# Interface mutations in a minibinder against a Bacteroidota DUF3888 domain-containing protein

Target sequence: MNLKKLIPLITSLLILNLSFIAKNKDEKDPLHKRDFNLGLTEVKDGQPQKKRLTDLMSFKNGQLYSDFLKDKFGYKWVKYRIDKDSIYNDVETDSEIRYIQIEAISTDESNTTLTVNLIIEDWDIEGTIKITKNDKPKRYYDVVGREKGGKPKKLKKKDKEAEAGKMKEPPKED

Starting minibinder sequence: SIEEMYEKAFSTYQEVQRKAAGRSPKIARKANRLKRMMNIIAKSAENPKYLYSRLKEIYEELKALLAKLQ

Predicted starting complex, target first:
């Protein structure tokens, strides 16, 4: 390799190393400071209830806070664990989609346990919330929602995404 | 039974993944999401009728994805 080719190669390696170092130091909780508008469906005796329940769920410093869980049950910030954090390629938008799976478990002194299991795919969130006491089910909710103000920017697509409206923004949740 | 429905859904998921591999990343992604939700529901649902109903819904969605790969 002659000297003229070696300099650009060395420069590229330095830039890659600096970027890698910065990523490692900025490796943070991917949910930190994100807020999600949730729709909850209570399930009683195996029957999804028709009443629409809404919630705002916030993520900060490895903890989640649900306005609904606070107002109805008195929960404050609850620690969660990230069980999966992966990146997938979406061929239709020619972009990467980030997938995150979390679990939060909180048991109080009365043996009442809150269990939250969530899947976040970019701005979309879904999962379950349950409350058990002494191993008996007390409350169960299905969760569907979307990040507050976090709709995806439409990626530039080739003019041949010509079937207008087929590739829409994720639905907004009330 | 719930175990039979789970096995049907998971087997269908595996077939979708085999046929979609390298050919239909969008279908493979949808199947992965369905499989993840199936596992979350299986570990968290307390009511057997609800669990079965949700697993059946996921199984039918996976079958629909598999049909698109024909």
């Amino acid at each position: 390799m002659n000297l003229k080719k070696l300099i650009p190669l060395i420069t590229s390696l330095l830039i890659l190393n600096l970027s890698f170092i910065a990523k490692n130091k900025d490796e943070k909780d991917p949910l930190h400071k994100r807020d999600f508008n949730l729709g909850l469906t209570e399930v009683k005796d195996g029957q999804p209830q028709k009443k629409r329940l809404t919630d705002l769920m916030s993520f900060k410093n490895g903890q989640l806070y649900s306005d609904f869980l606070k107002d109805k049950f008195g929960y404050k910030w609850v620690k969660y664990r990230i069980d999966k954090d992966s990146i997938y390629n979406d061929v239709e938008t020619d972009s990467e989609i980030r997938y995150i799976q979390i679990e939060a478990i909180s048991t109080d002194e009365s043996n009442t346990t809150l269990t939250v299991n969530l899947i976040i795919e970019d701005w979309d969130i879904e999962g379950t919330i349950k409350i058990t006491k002494n191993d008996k089910p007390k409350r169960y909710y299905d969760v569907v929602g979307r990040e507050k103000g976090g709709k995806p920017k439409k990626l530039k697509k080739k003019d041949k995404e010509a079937e207008a409206g087929k590739m829409k923004e994720p639905p907004k949740e009330d | 039974s719930i175990e039979e429905m789970y096995e049907k859904a998971f087997s269908t998921y595996q077939e979708v993944q085999r046929k979609a591999a390298g050919r239909s990343p969008k279908i493979a992604r949808k199947a992965n999401r369905l499989k993840r939700m199936m596992n979350i529901i299986a570990k968290s649902a307390e009511n057997p009728k609800y669990l079965y109903s949700r697993l059946k819904e996921i199984y039918e969605e996976l079958k629909a994805l598999l049909a698109k790969l024909q």

The target was a DUF3888 domain-containing protein from Bacteroidota, and the site lay mainly across its β-strands and the adjoining loops. Helix 2 of the 70-residue binder ran over the strands, meeting target residues including Y88, Y99, E103, I119 and E126. The following binder loop lay against target K130, P137 and G46, and helix 3 reached target V43, P48, Y140 and D142.

All structures and all changes in binding described here were computed, and none was checked experimentally. In each round, a single mutation was made in the running best, initially the starting design, and the variant was compared with that parent.

## Contacts along helix 2, the loop and helix 3

Round 1 tested K43->Y in helix 2, where the lysine formed a salt bridge with target E103 and a hydrogen bond to target N117. Predicted binding was far weaker, and the variant could not be placed reliably on the target. Tyrosine has no positive charge to offer E103, which probably contributed to the loss.

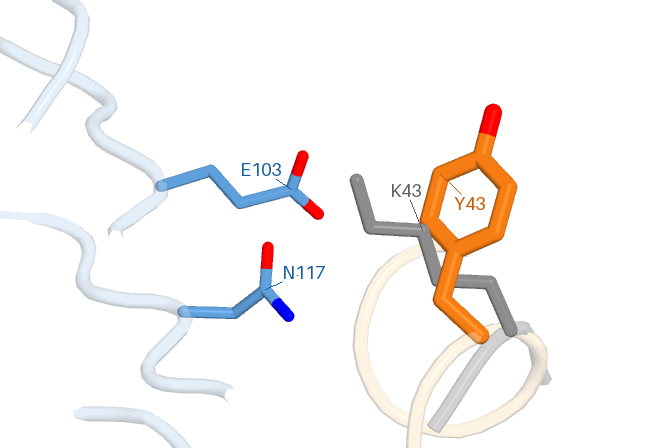
Binder mutation K43->Y overlaid on the parent pose, with the old side chain in gray, the new one in orange and target E103 and N117 in blue. Only one of the repeated predictions is pictured each time, with dashes for its possible hydrogen bonds; the text goes by what most predictions agree on, which may be fewer bonds.

In round 2, Y50->I replaced a helix 3 tyrosine that rested against target V43, G46, P48 and Y140 and hydrogen-bonded to target D142. The variant underperformed by a wide margin in silico. No dependable binding geometry emerged, but a short, branched side chain would be unlikely to cover the same surface and could not make the hydrogen bond.

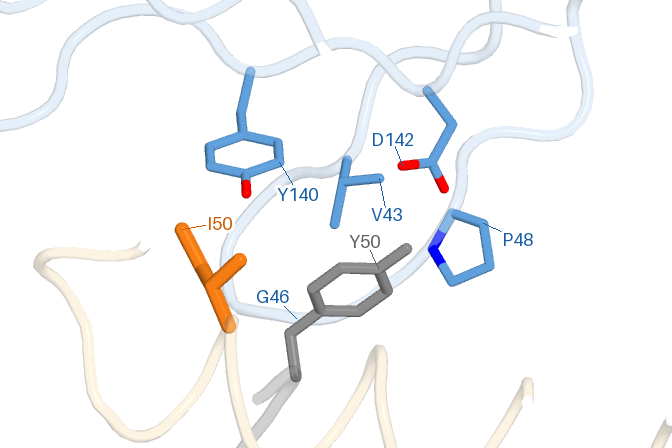
Y50->I with target V43, G46, P48, Y140 and D142.

Round 3 introduced M37->G in helix 2, where methionine lay over target I119, E126 and G127. Predicted affinity fell sharply, and the arrangement of the complex became uncertain. Glycine presumably left this patch uncovered, and its flexibility may also have destabilized the helix.

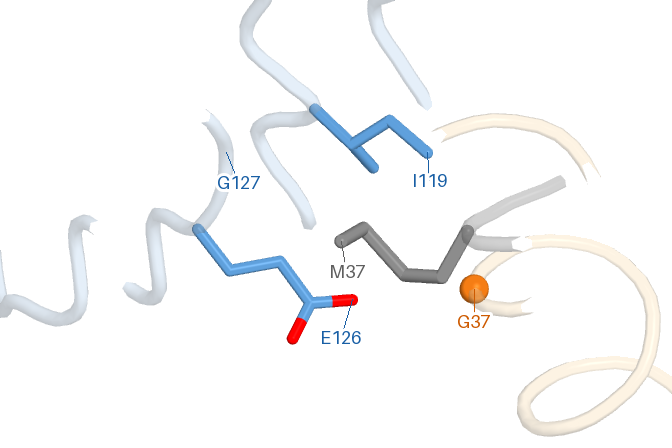
M37->G beside target I119, E126 and G127.

The mutation in round 4, E46->Q, altered a loop glutamate that contacted target P137 and formed a salt bridge with target K130. It was predicted to impair binding, and no reliable complex was obtained. Because glutamine is similar in size but neutral, the result suggested that the negative charge was useful here.

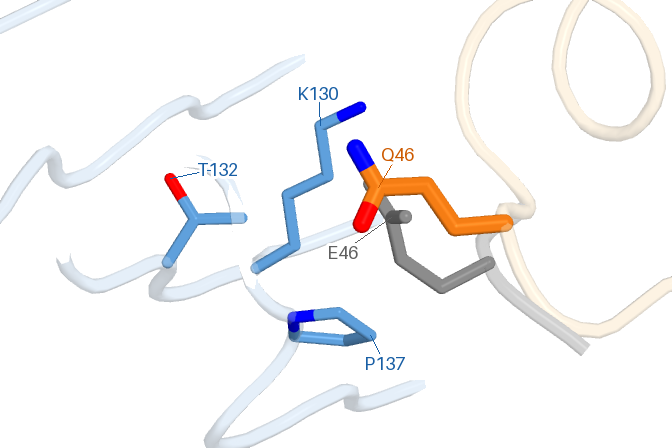
E46->Q near target K130, T132 and P137.

## Around the turn between helices 2 and 3

Round 5, still on the starting design, tested S44->N at the end of helix 2. The serine touched and hydrogen-bonded to target T128 and shared a backbone hydrogen bond with target K130. Predicted affinity increased, and the variant became the running best. In a shifted pose, the asparagine kept the backbone bond, leaned against K130 and hydrogen-bonded to target N117 in place of T128. The longer amide may have reached the surrounding polar groups more easily.

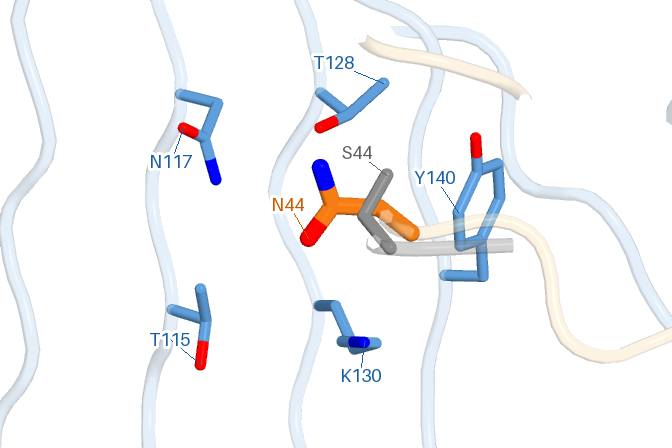
S44->N among target T115, N117, T128, K130 and Y140.

Round 6 made I41->L at a helix 2 position with no persistent target contact. Predicted binding was essentially unchanged, and the mutation was not retained. Leucine only grazed target T128, Y140 and D142. As the pose adjusted, binder Y50 gained packing against D142, while binder P25 left target V91 and binder N44 lost its backbone bond to target K130. These small changes may have offset one another.

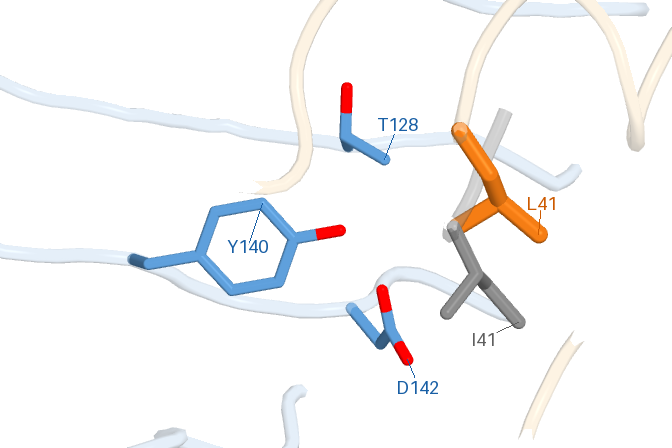
I41->L with target T128, Y140 and D142.

In round 7, L51->V changed a helix 3 residue that also lacked a consistent contact with the target. The mutation was predicted to impair binding severely. Valine made no stable contact either, and the loss of packing between binder E46 and target K130 hardly explained so large an effect. One possibility is that the smaller, β-branched residue disturbed the binder's own fold.

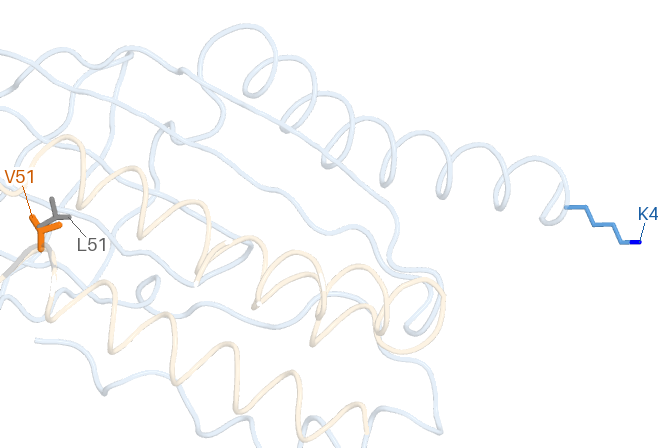
L51->V shown with target K4.

Round 8 examined A45->V in the loop, where the alanine of the running best sat against target Y140. The variant outperformed its parent in silico, so the running best now carried S44->N and A45->V. Valine stayed on Y140, perhaps covering the ring more fully. The pose shifted, and binder R36 gained a hydrogen bond to target Q101 while binder Y50 exchanged packing on Y140 for packing on target D142. Target K130 lost its backbone bond with binder N44 and its packing with binder E46.

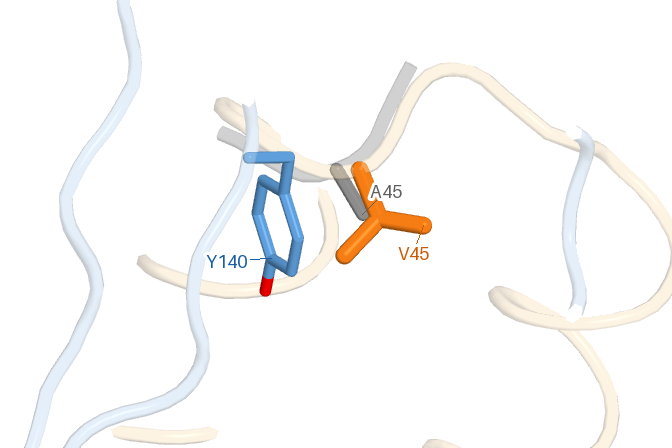
A45->V next to target Y140.

## The helix faces over the strands

Round 9 tested Y50->F. In the running best, this tyrosine contacted target V43, G46, P48 and D142, with a hydrogen bond to D142. Predicted affinity decreased steeply. Phenylalanine kept these packing partners and added target Y140 in a shifted pose, but the hydrogen bond was gone. The hydroxyl therefore appeared to supply something that the ring alone could not.

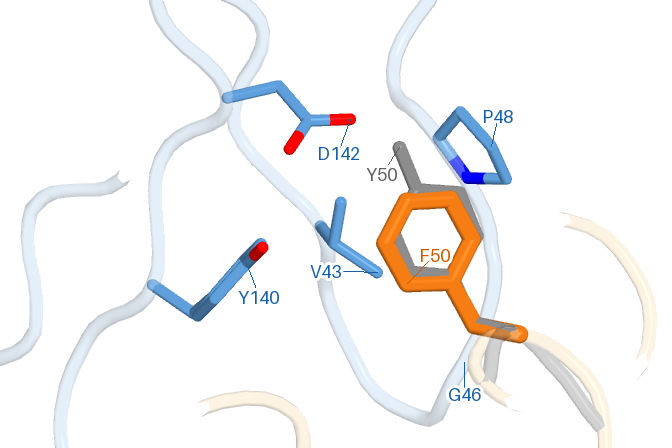
Y50->F with target V43, G46, P48, Y140 and D142, the parent overlaid on the variant's pose.

In round 10, I40->F replaced a helix 2 isoleucine seated on target N117, I119 and T128. Predicted binding was much weaker. The ring touched the same residues and target G127, but the binder moved: its R29 left target Y88, and its R36 moved from target K84 toward target Y88 and E121. Although new contacts formed, phenylalanine was probably too bulky for the helix to sit as before.

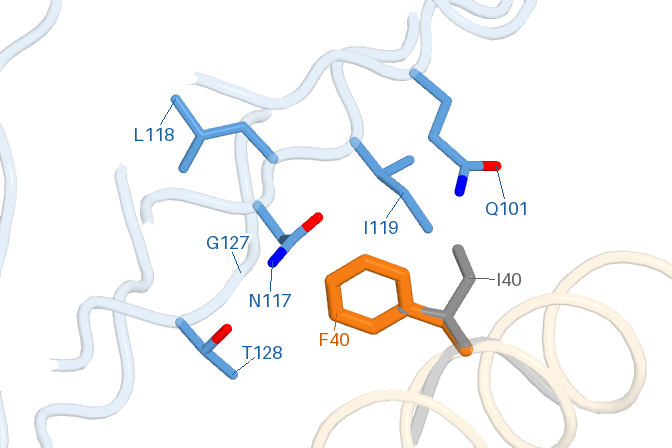
I40->F with target N117, I119, G127 and T128, the parent overlaid on the variant's pose.

Round 11 introduced R36->K in helix 2. The arginine hydrogen-bonded to target Y99 and Q101 and lay against Y99 and the similarly charged target K84. Predicted affinity stayed about level, and the running best was kept. In a shifted pose, lysine remained on Y99 and formed a salt bridge with target E173, which may have compensated for the lost hydrogen bonds.

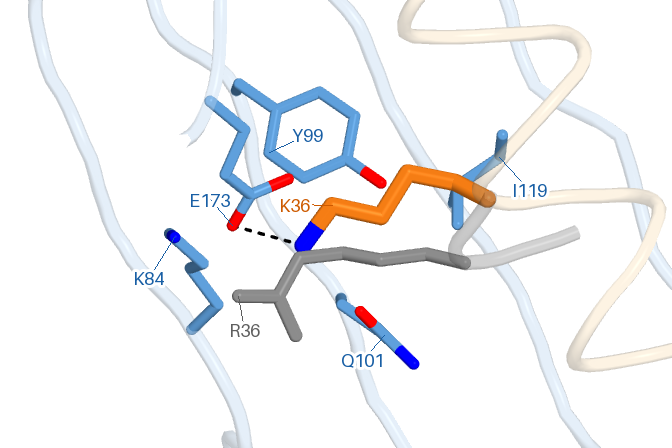
R36->K among target K84, Y99, Q101, I119 and E173.

Round 12 made Y50->H, again replacing the tyrosine that lay on target V43, G46 and P48 and bonded to target D142. This variant greatly underperformed in silico. Histidine touched target V43, G46 and Y140 but neither P48 nor D142, and the shift in pose also rearranged helix 2 contacts. Together with the isoleucine and phenylalanine variants, this suggested that the site favored a ring carrying a hydrogen-bond donor far enough out to reach D142.

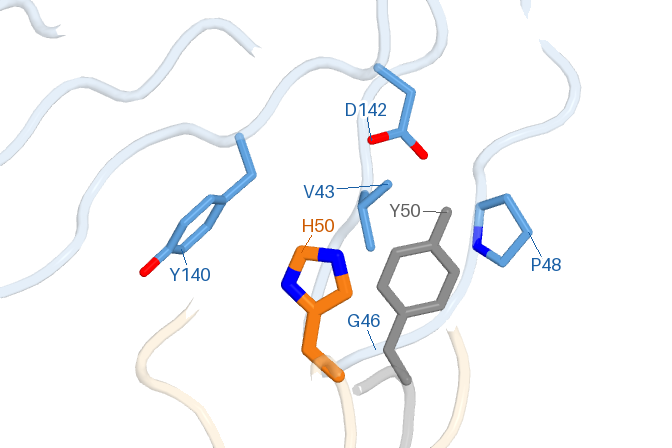
Y50->H beside target V43, G46, P48, Y140 and D142.

## The loop and the end of helix 2

In round 13, E46->K reversed the charge of the loop glutamate, which in the running best touched only target P137. Predicted binding weakened drastically, leaving no well-defined complex. Repulsion from nearby target K130 was a plausible cause, even though the earlier salt bridge was no longer seen. This reading also fitted the milder penalty for neutral glutamine.

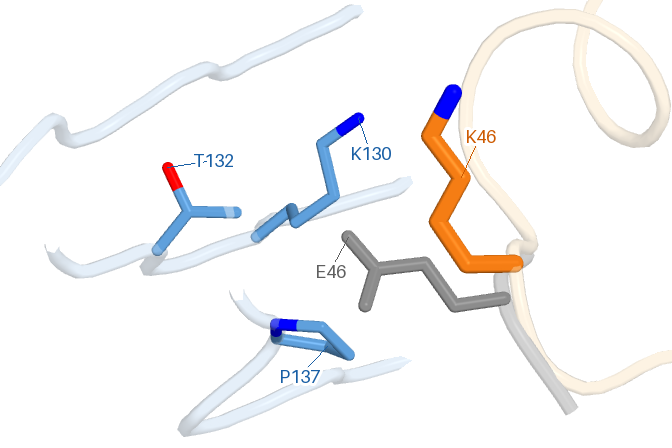
E46->K near target K130, T132 and P137.

Round 14 tested N44->I, at an asparagine that now rested on target K130 and hydrogen-bonded to it. Predicted affinity dropped markedly. The binder adopted a different pose, with isoleucine against target N117, L118, I119 and G127. Serine and asparagine could both form side-chain hydrogen bonds, so a polar residue here probably helped hold the helix in register.

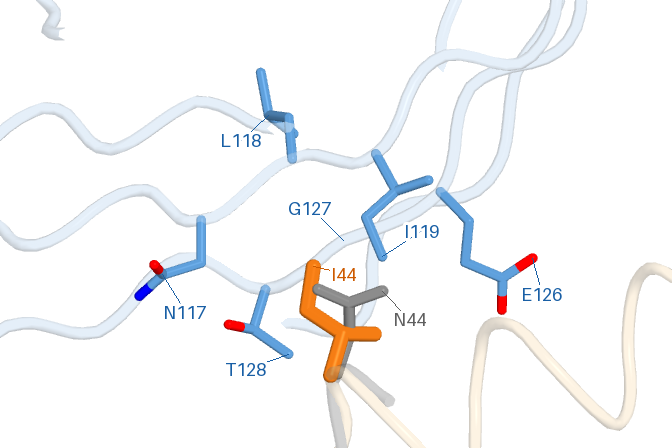
N44->I with target N117, L118, I119 and G127, the parent overlaid on the variant's pose.

## Charged and nonpolar patches on the strands

Round 15 applied M37->R to the methionine covering target I119, E126 and G127. The mutation was predicted to impair binding heavily. Arginine formed a salt bridge with E126 but gave up the packing on I119 and G127, and the pose shifted. As with glycine, the likely cost was the loss of nonpolar cover, for which an ion pair did not appear to compensate.

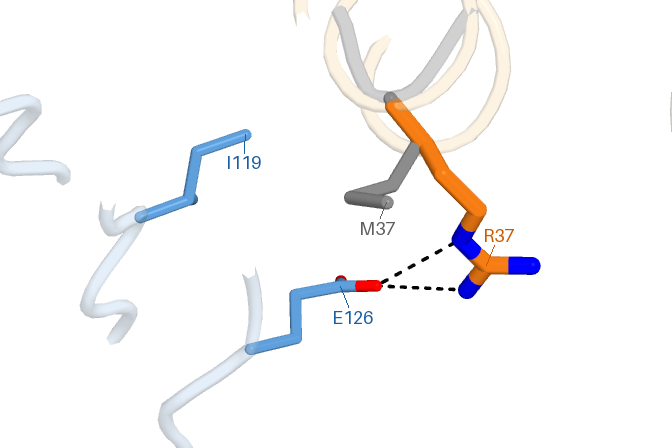
M37->R with target I119 and E126, the parent overlaid on the variant's pose.

In round 16, R54->A replaced a helix 3 arginine that formed a salt bridge with target D142. The variant underperformed badly in silico, and its position on the target was unresolved. Alanine cannot pair with a carboxylate, so the salt bridge was probably an important support for this end of the interface.

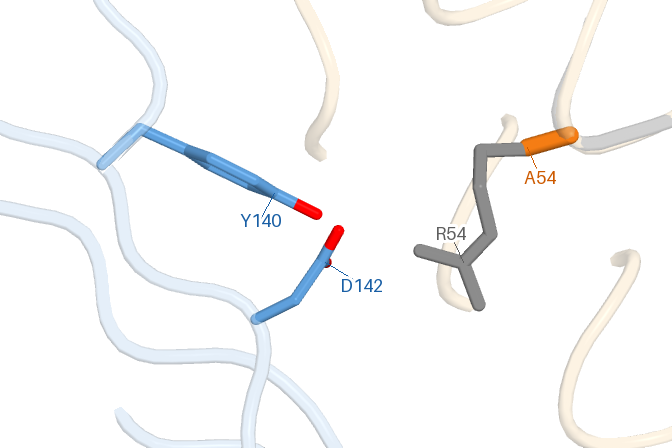
R54->A overlaid on the parent pose, with target Y140 and D142.

Round 17 examined I40->T, at the isoleucine lying on target N117, I119 and T128. Predicted binding was far weaker, with no trustworthy placement of the binder. Threonine keeps the β-branch but is smaller and polar. Considered alongside phenylalanine, it pointed to a need for a nonpolar side chain of intermediate size.

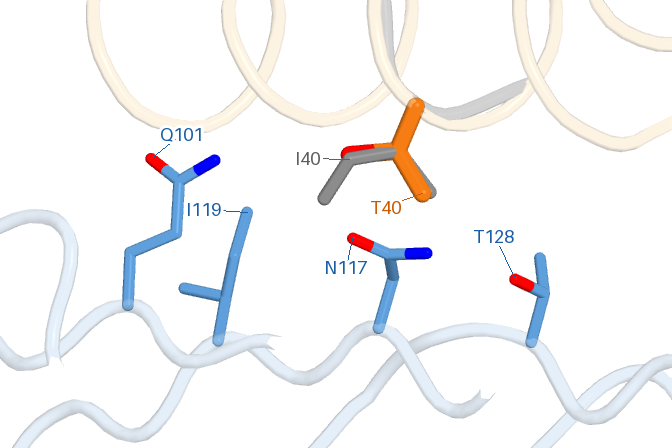
I40->T overlaid on the parent pose, with target Q101, N117, I119 and T128.

Round 18 tested R36->D, at the arginine that hydrogen-bonded to target Y99 and Q101 and lay close to target K84. Predicted affinity increased greatly, and the variant became the running best. Aspartate formed a salt bridge with K84 and kept a hydrogen bond to Y99. Turning repulsion into attraction was the likely reason, consistent with the lack of gain from lysine. In the shifted pose, binder R33 also paired with target D124 and binder N44 bonded to target T128, although binder K35 came near the like charge of K84.

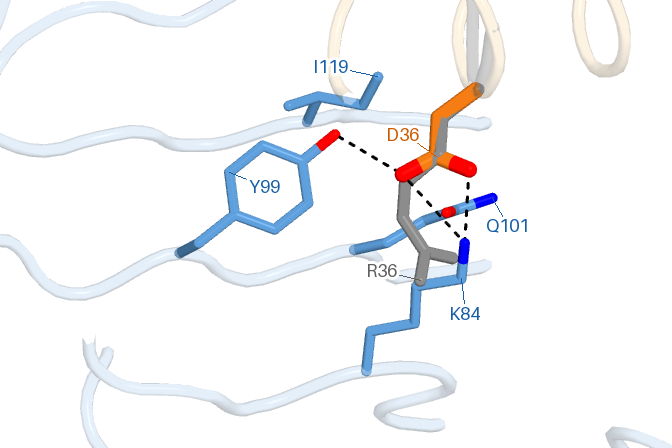
R36->D with target K84, Y99, Q101 and I119, the parent overlaid on the variant's pose.

## The interface as a whole

The best design in the series combined S44->N, A45->V and R36->D. It far outperformed the starting design in silico, and its interface was modelled with confidence.

Best design sequence: SIEEMYEKAFSTYQEVQRKAAGRSPKIARKANRLKDMMNIIAKNVENPKYLYSRLKEIYEELKALLAKLQ

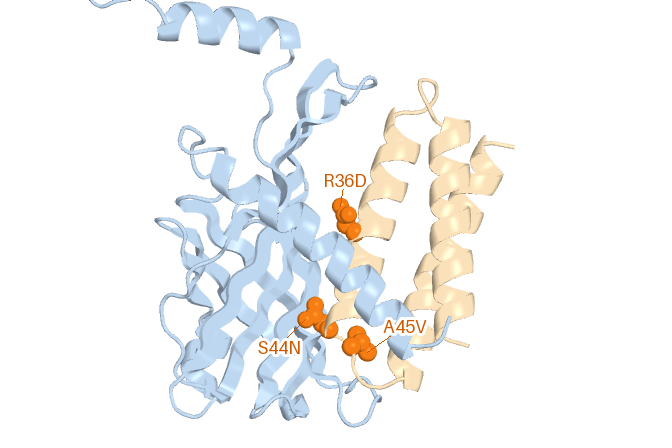
The final complex, with the target in pale blue, the binder in pale orange and the side chains that differ from the start as orange spheres.

The predictions favored a closely fitted nonpolar center, with binder M37 and I40 covering target I119 and its neighbors. On helix 3, they favored tyrosine at binder position 50, lying on target V43, G46 and P48 and hydrogen-bonding to target D142, together with arginine at binder position 54 to pair with the same aspartate.

Around these anchors, the predictions favored charges matched to the local surface: aspartate at binder position 36 opposite target K84, lysine at binder position 43 opposite target E103, and glutamate at binder position 46 near target K130 and P137. At the binder's turn, the preferred residues were a hydrogen-bonding asparagine at position 44 and a valine at position 45 against target Y140.

The computed results argued against shrinking, enlarging or adding polarity to the nonpolar center, replacing binder Y50 even with another aromatic residue, removing the matched charges, or placing a hydrophobic residue at binder position 44. They also favored keeping binder L51, although it made no consistent contact with the target.